The target is the probable HTH-type transcriptional regulator ArcR from Halobacterium salinarum.

Target sequence: MDPEAANNGEPRRITSVLNAVEIIDAIKEHRGITLQELTTELDLTKATIHTYMATLRQVGIVEQDGDGTYQLGDWFVPVSNYARNSTDLYRLGREEIDKLATQTRHTAHLVTESDGRQIVLYESMGEESVTTEYHLRMRETPRKLHTSAAGKSILAFLPEGRRETLISEIEFGTESSTPIGSPDALREQLATVRDQGYAINDEEEIHGIRSIGAPIRGRTEDVAGAVSVTAPKTRLQNAEFAGEVPALVMEAANIIEVRLETA

Starting minibinder sequence: SDPETLQEIVELFKEALELMEEAAELYEKGDLESVMRLVREMLRLHWRMKRLVQRLIEDSGNPELVRTASDLIRLMAQIARLLTRLVRLYEKGDIEEVRELAEKMKELADKMEKLVERL

Structure prediction before any mutation:
């Protein structure tokens, strides 16, 4: 934040809070970090970082392992639960996600968007759910919207200006888990989503995995989030994937929309 | 509420009922690929209905109209789902489950007709 901007009527920024946030972000990004690594990552002296770490440990935001590595503390668990549980989308949607997982027998998700990235608010596992450790770790990191059926459902219904900005930030043409080759290819998929009301991910993110997502619309034409179902291809056959699962996902999304409008 | 929007909703409902009748005939003939084509058409009708109902909700603050419209949307999705399940049961040859789902289809169609009359 520009100090001159603060003098012109904008709220003053508190540098120590920003530094603490940078430290927290570094710990999360590196999945644990040493003091030495922090001095390499941040524009702060070792002594300054040591002082921040002492304070963050005192309040329980940071913990230190026996080998000197810093980790995020358990303070975040109840705080994150409170933040999630306070949202209307979670409160009004979680029961429908449980029903969806039961009905499909697979994994169902309730997803929201924050700053162009998808965040899983709730996950319910059906009787036939199969989840890899890789999938579990992916849920810890907010991903760009184009990478999943839930994310594409959200992206398709964002205001056009915002949607185009997010598309411009995508690096296309990688051989990774996102086979969409160009901005125009993505726009074409999103137009299909807007036309039919649901998004498909047929082994596009991970080989052997299928998913269906549908948007949860708000009172305006804005999108509040998405519902999705994900399963291995061997467990989600063509008729279910083409007819039954889209119907169930869209039904769940519709019920949640009505609840949001009438709360 | 917008009379043109209500009329479009009624017309989509009639189209959905026609799709259900066609699907029943194709199902009896065992033409399951055609039944699945009609399921996908039903899903498109469901989405079109949802957009019209959203417009109706934005124009009206009537809670009863909102509830009726939401019930119609839900019934159309349920019909598409039941048709898909009937396709799967045809291949298994389980005649009793087919009869149970066919009876449920009739109940849903009757419920849709009653809800549309309330519009």
């Amino acid at each position: 934040m520009d100090p001159e901007a603060a003098n012109n009527g904008e709220p003053r920024r508190i540098t120590s809070v920003l530094n603490a946030v940078e430290i927290i972000d570094a710990i999360k990004e590196h999945r644990g970090i040493t003091l030495q690594e922090l001095t390499t990552e941040l524009d702060l002296t070792k002594a300054t970082i040591h002082t921040y770490m002492a304070t963050l440990r005192q309040v329980g935001i940071v913990e230190q392992d026996g080998d000197g590595t810093y980790q995020l503390g358990d303070w975040f668990v109840p705080v994150s639960n409170y933040a999630r549980n306070s949202t209307d989308l979670y409160r009004l949607g979680r029961e429908e996600i449980d029903k969806l997982a039961t009905q499909t027998r697979h994994t169902a998700h309730l997803v929201t968007e924050s700053d162009g990235r998808q965040i899983v608010l709730y996950e319910s596992m059906g009787e036939e759910s199969v989840t890899t450790e890789y999938h579990l770790r992916m849920r810890e990191t907010p991903r760009k919207l184009h990478t999943s059926a839930a994310g594409k459902s959200i992206l398709a219904f964002l205001p056009e200006g915002r949607r185009e900005t997010l598309i411009s930030e995508i690096e296309f043409g990688t051989e990774s888990s996102t086979p969409i080759g160009s901005p125009d290819a993505l726009r074409e998929q999103l137009a299909t989503v807007r036309d039919q009301g649901y998004a498909i991910n047929d082994e596009e993110e991970i080989h052997g995995i299928r998913s269906i997502g549908a948007p949860i619309r708000g009172r305006t034409e804005d999108v509040a989030g998405a519902v999705s179902v994900t399963a291995p291809k061997t467990r989600l056959q063509n008729a279910e994937f083409a007819g039954e699962v889209p119907a169930l996902v869209m039904e769940a999304a519709n019920i949640i929309e009505v609840r949001l409008e009438t709360a | 509420s917008d009379p043109e929007t209500l009329q479009e909703i009624v017309e989509l409902f009639k189209e959905a009922l026609e799709l259900m009748e066609e699907a029943a005939e194709l199902y009896e003939k065992g033409d399951l690929e055609s039944v699945m084509r009609l399921v996908r058409e039903m899903l498109r009708l469901h989405w079109r209905m949802k957009r019209l109902v959203q417009r109706l909700i934005e124009d009206s603050g009537n809670p009863e109209l909102v509830r009726t419209a939401s019930d119609l949307i839900r019934l159309m999705a349920q019909i598409a789902r039941l048709l898909t399940r009937l396709v799967r049961l045809y291949e298994k040859g389980d005649i009793e489950e087919v009869r149970e789902l066919a009876e449920k289809m009739k109940e849903l169609a009757d419920k849709m007709e009653k809800l549309v009359e309330r519009l």

Every structure and every effect on binding described here is a computational prediction, not a measurement.

Is binding impaired by K50Q, in the binder's second helix?

Result: No, it is predicted to be preserved, and the starting design remains the baseline. The binder's Lys50 lies against the target's Asn254 and forms a salt bridge with Glu257. Neutral glutamine loses the bridge but still touches Asn254 and hydrogen-bonds to the target's Met250 backbone, which may compensate.

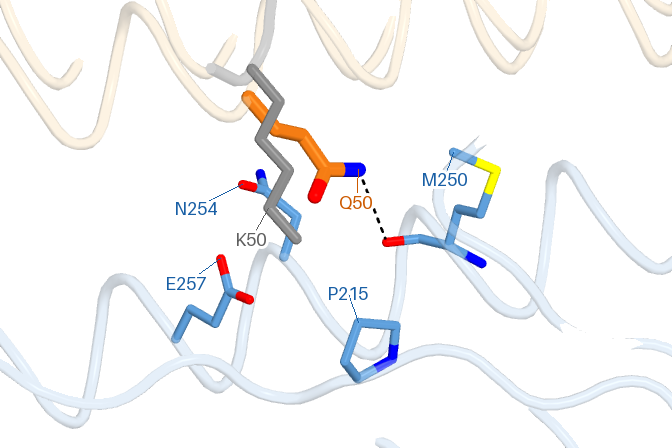
K50Q, with the old side chain in gray, the new one in orange, and the target's Pro215, Met250, Asn254 and Glu257 in blue. Each close-up shows one of several predicted models, with close polar atoms joined by dashes; the text follows the consensus of the predictions, so the two can differ.

What is the call on K50D: keep, cut, or indifferent?

Result: Cut; predicted binding worsens. The mutant cannot be placed reliably on the target, so its contacts are uncertain. Plausibly, the short, negative aspartate is repelled by the target's Glu257, which pairs with lysine in the baseline.

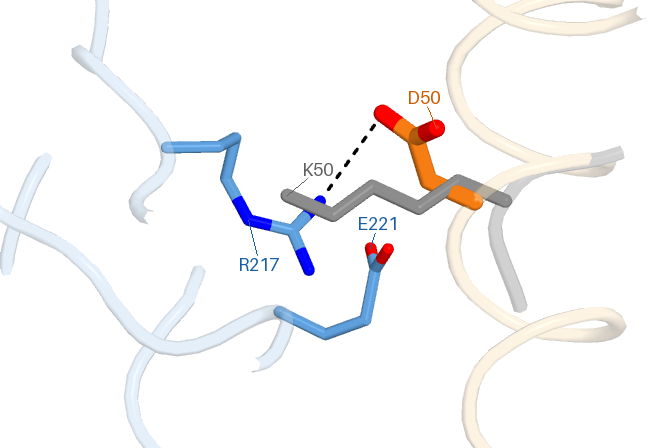
K50D, with the old binder laid onto the new pose, near the target's Arg217 and Glu221.

Would R88H, in the third helix, give a better binder than the baseline?

Result: No, a worse one is predicted. The binder's Arg88 touches the target's Ala239 and forms salt bridges with Glu240 and Glu244. With histidine, no dependable binding arrangement emerges. A shorter, mostly neutral side chain probably cannot serve this acidic patch.

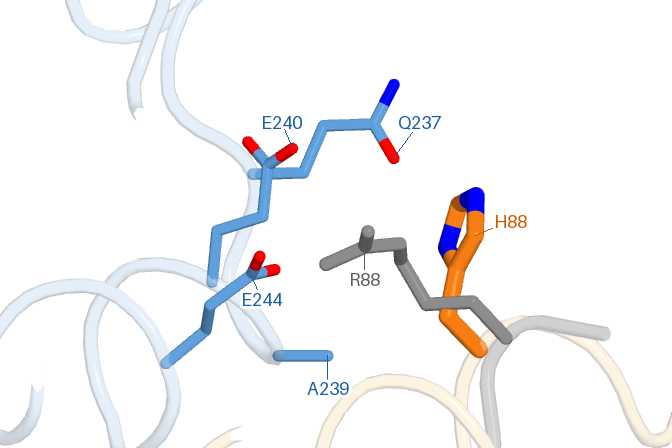
R88H beside the target's Gln237, Ala239, Glu240 and Glu244.

Does K50R affect how the binder binds the target?

Result: It seems to: predicted binding improves greatly, and this mutant becomes the baseline. Arginine keeps lysine's contacts with the target's Asn254 and Glu257, while also reaching Ala253 and hydrogen-bonding to the Pro215 backbone. Its longer reach and branched, charged tip probably let it engage acid and backbone together.

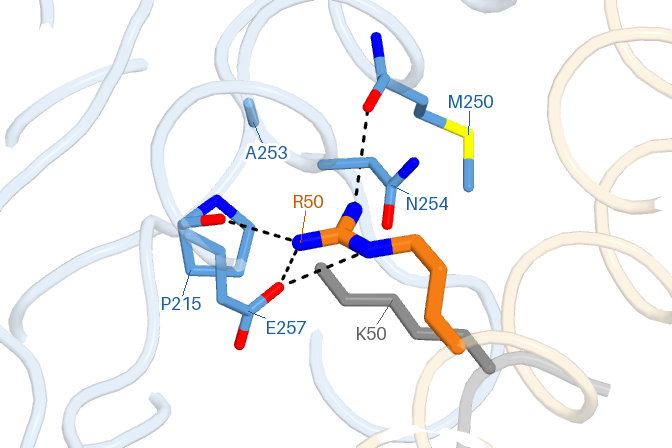
K50R among the target's Pro215, Met250, Ala253, Asn254 and Glu257.

Is binding impaired by Q54Y, one turn along the second helix?

Result: No, it is preserved in the prediction, and the baseline stands. The binder's Gln54 hydrogen-bonds to the target's Glu261. Tyrosine does too, and it also lies along the target's Arg217 to Arg219, bonding to the backbone there. The added contacts bring no clear benefit.

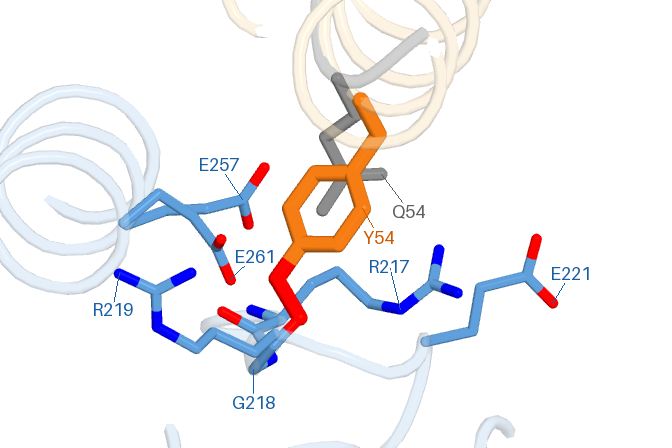
Q54Y with the target's Arg217, Gly218, Arg219, Glu221, Glu257 and Glu261.

Keep, cut, or indifferent: which fits Q54M?

Result: Indifferent; computed binding is flat, so the baseline retains Gln54. Methionine gives up the hydrogen bond to the target's Glu261 and rests against Glu257 and Glu261. Either that bond matters little or the new packing offsets its loss.

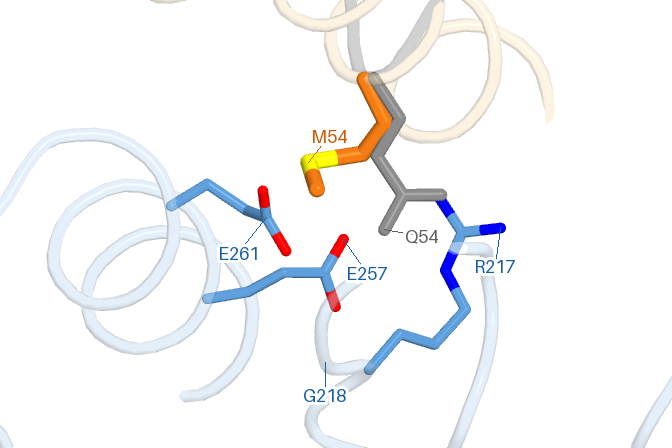
Q54M near the target's Arg217, Gly218, Glu257 and Glu261.

Would I57N, late in the second helix, make a better binder?

Result: No, it is expected to make a worse one. The binder's Ile57 leans on the target's Glu261. Asparagine hydrogen-bonds to that glutamate instead, while the binder's Gln54 loses its own bond to it, so the two amides may be competing for one partner.

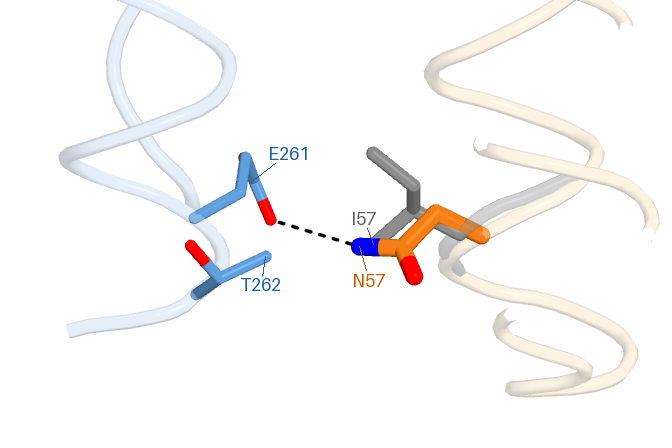
I57N beside the target's Glu261 and Thr262.

Does Q54R have any effect on binding?

Result: It seems to: modelled binding improves, and Q54R joins K50R in the baseline. The hydrogen bond to the target's Glu261 becomes a salt bridge, and arginine also bonds to the backbone of Gly218 and Thr220. Since neutral tyrosine reaches this backbone stretch without benefit, the positive charge probably makes the difference, despite the target's like-charged Arg217 nearby.

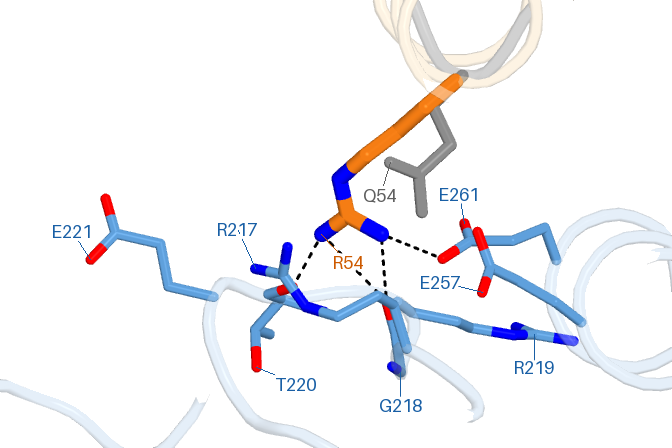
Q54R with the target's Arg217 through Glu221, Glu257 and Glu261.

Is binding impaired by I57P?

Result: No, it is predicted to hold, though the substitution is not carried forward. In the current baseline, Ile57 touches the target's Glu261 and Thr262, whereas proline makes no lasting contact. Proline also tends to disturb helices, and the contacts do not readily explain why it is tolerated.

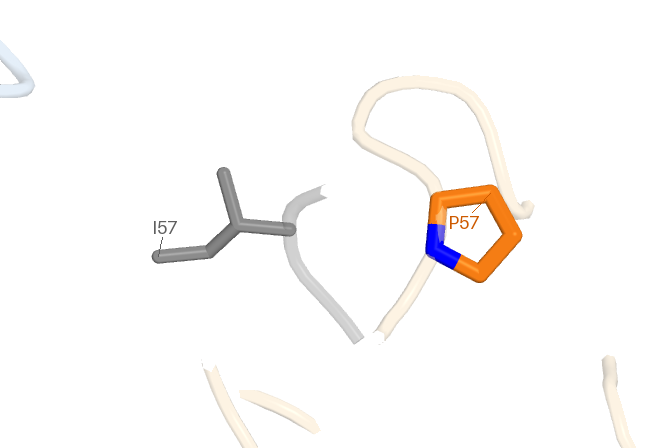
I57P, with the old binder laid onto the new pose and no target residue close enough to draw.

What is the call on I57H: keep, cut, or indifferent?

Result: Cut; computed binding worsens. Histidine only grazes the target's Glu261 and Thr262, and the binder's Arg50 loses its bond to the target's Pro215 backbone. Yet the proline mutant loses that bond and the local packing at no clear cost, so these losses alone do not account for the decline.

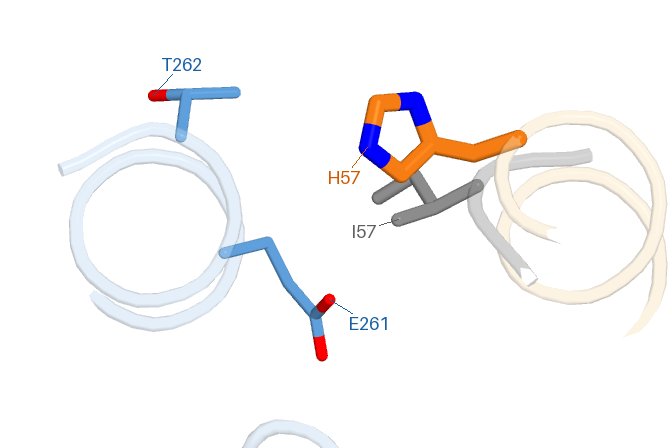
I57H near the target's Glu261 and Thr262.

Would H46V, in the second helix, give a better binder than the baseline?

Result: Yes, a better one is predicted, and H46V enters the baseline alongside K50R and Q54R. Histidine and valine both sit against the target's Met250, but a compact nonpolar side chain may suit methionine better. The binder's Leu43 also shifts from Met250 to the target's Tyr198 and Pro246, which could contribute.

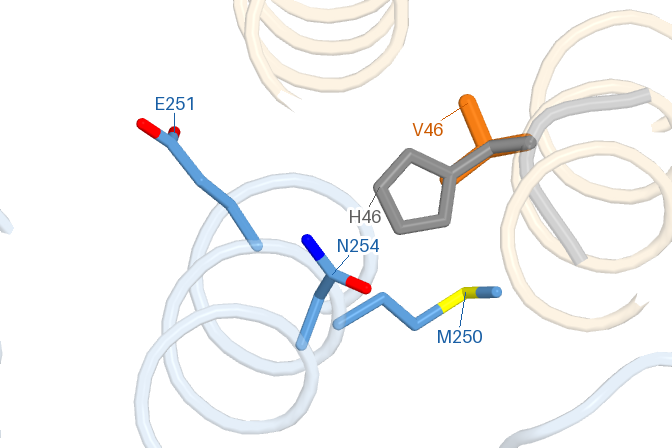
H46V beside the target's Met250, Glu251 and Asn254.

Does S70Q, in the third helix, affect binding?

Result: It doesn't appear to in the prediction, so the baseline is unchanged. The binder's Ser70 hydrogen-bonds to the target's Asn254, while the longer glutamine meets Val258 instead, apparently an even trade.

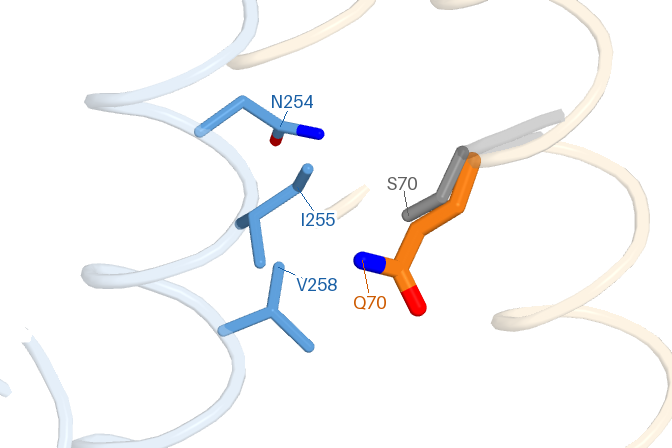
S70Q with the target's Asn254, Ile255 and Val258.

Is binding impaired by I73T, also in the third helix?

Result: Yes, predicted binding is slightly impaired, and the baseline keeps Ile73. Both side chains touch the target's Asn254, but threonine offers less nonpolar surface. The binder's Arg54 also loses its salt bridges to the target's Glu257 and Glu261, perhaps partly offset by one gained between the binder's Arg81 and the target's Glu251.

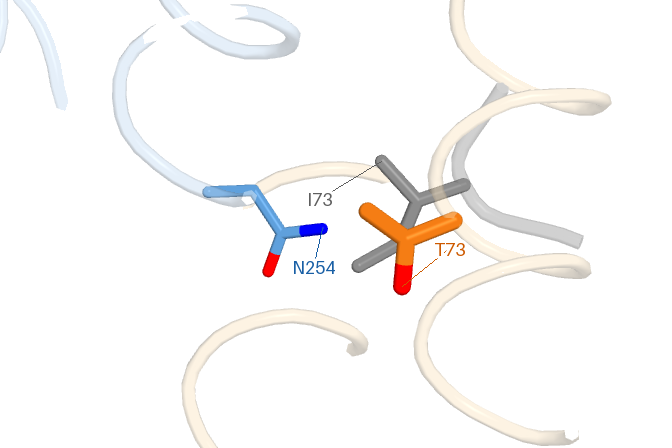
I73T next to the target's Asn254.

Keep, cut, or indifferent: which fits V53Y, in the second helix?

Result: Cut; modelled binding worsens sharply. The binder's Val53 just brushes the target's Asn254 and Val258. Tyrosine presses against Val258, while the binder's Arg54 loses its salt bridge to the target's Glu257 and the binder's Ser70 its hydrogen bond to Asn254. The bulky ring probably pushes neighboring contacts out of place.

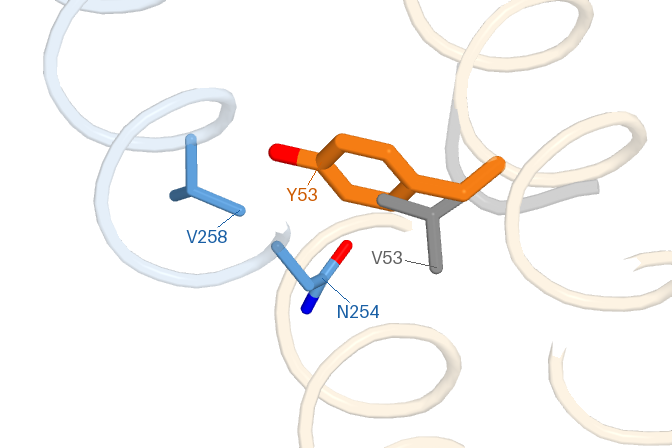
V53Y beside the target's Asn254 and Val258.

The best design overall carries H46V, K50R and Q54R. It is predicted to bind far better than the start, with a confidently modelled interface.

Final sequence: SDPETLQEIVELFKEALELMEEAAELYEKGDLESVMRLVREMLRLVWRMRRLVRRLIEDSGNPELVRTASDLIRLMAQIARLLTRLVRLYEKGDIEEVRELAEKMKELADKMEKLVERL

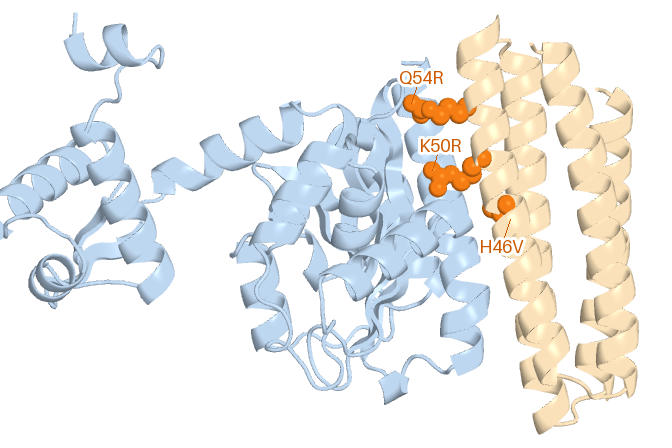
The final complex, with the target in pale blue, the binder in pale orange, and the side chains changed by H46V, K50R and Q54R as orange spheres.

Against ArcR, the predictions favor a binder whose second and third helices present long, positive side chains to the target's glutamates. Arginine is preferred at binder position 50, where it brings the largest gain by Glu257, and at 54, by Glu261; both also reach the target's backbone. The binder's Arg88, facing Glu240 and Glu244, is worth retaining.

The predictions also favor modest nonpolar side chains on the binder: valine at 46 against the target's Met250, valine at 53, and isoleucine at 57 and, narrowly, 73. The binder's Leu43, Trp47 and Arg81 help form the interface too, though no mutant tests them. They disfavor aspartate at 50, histidine at 88, asparagine or histidine at 57 and, above all, a bulky tyrosine at 53.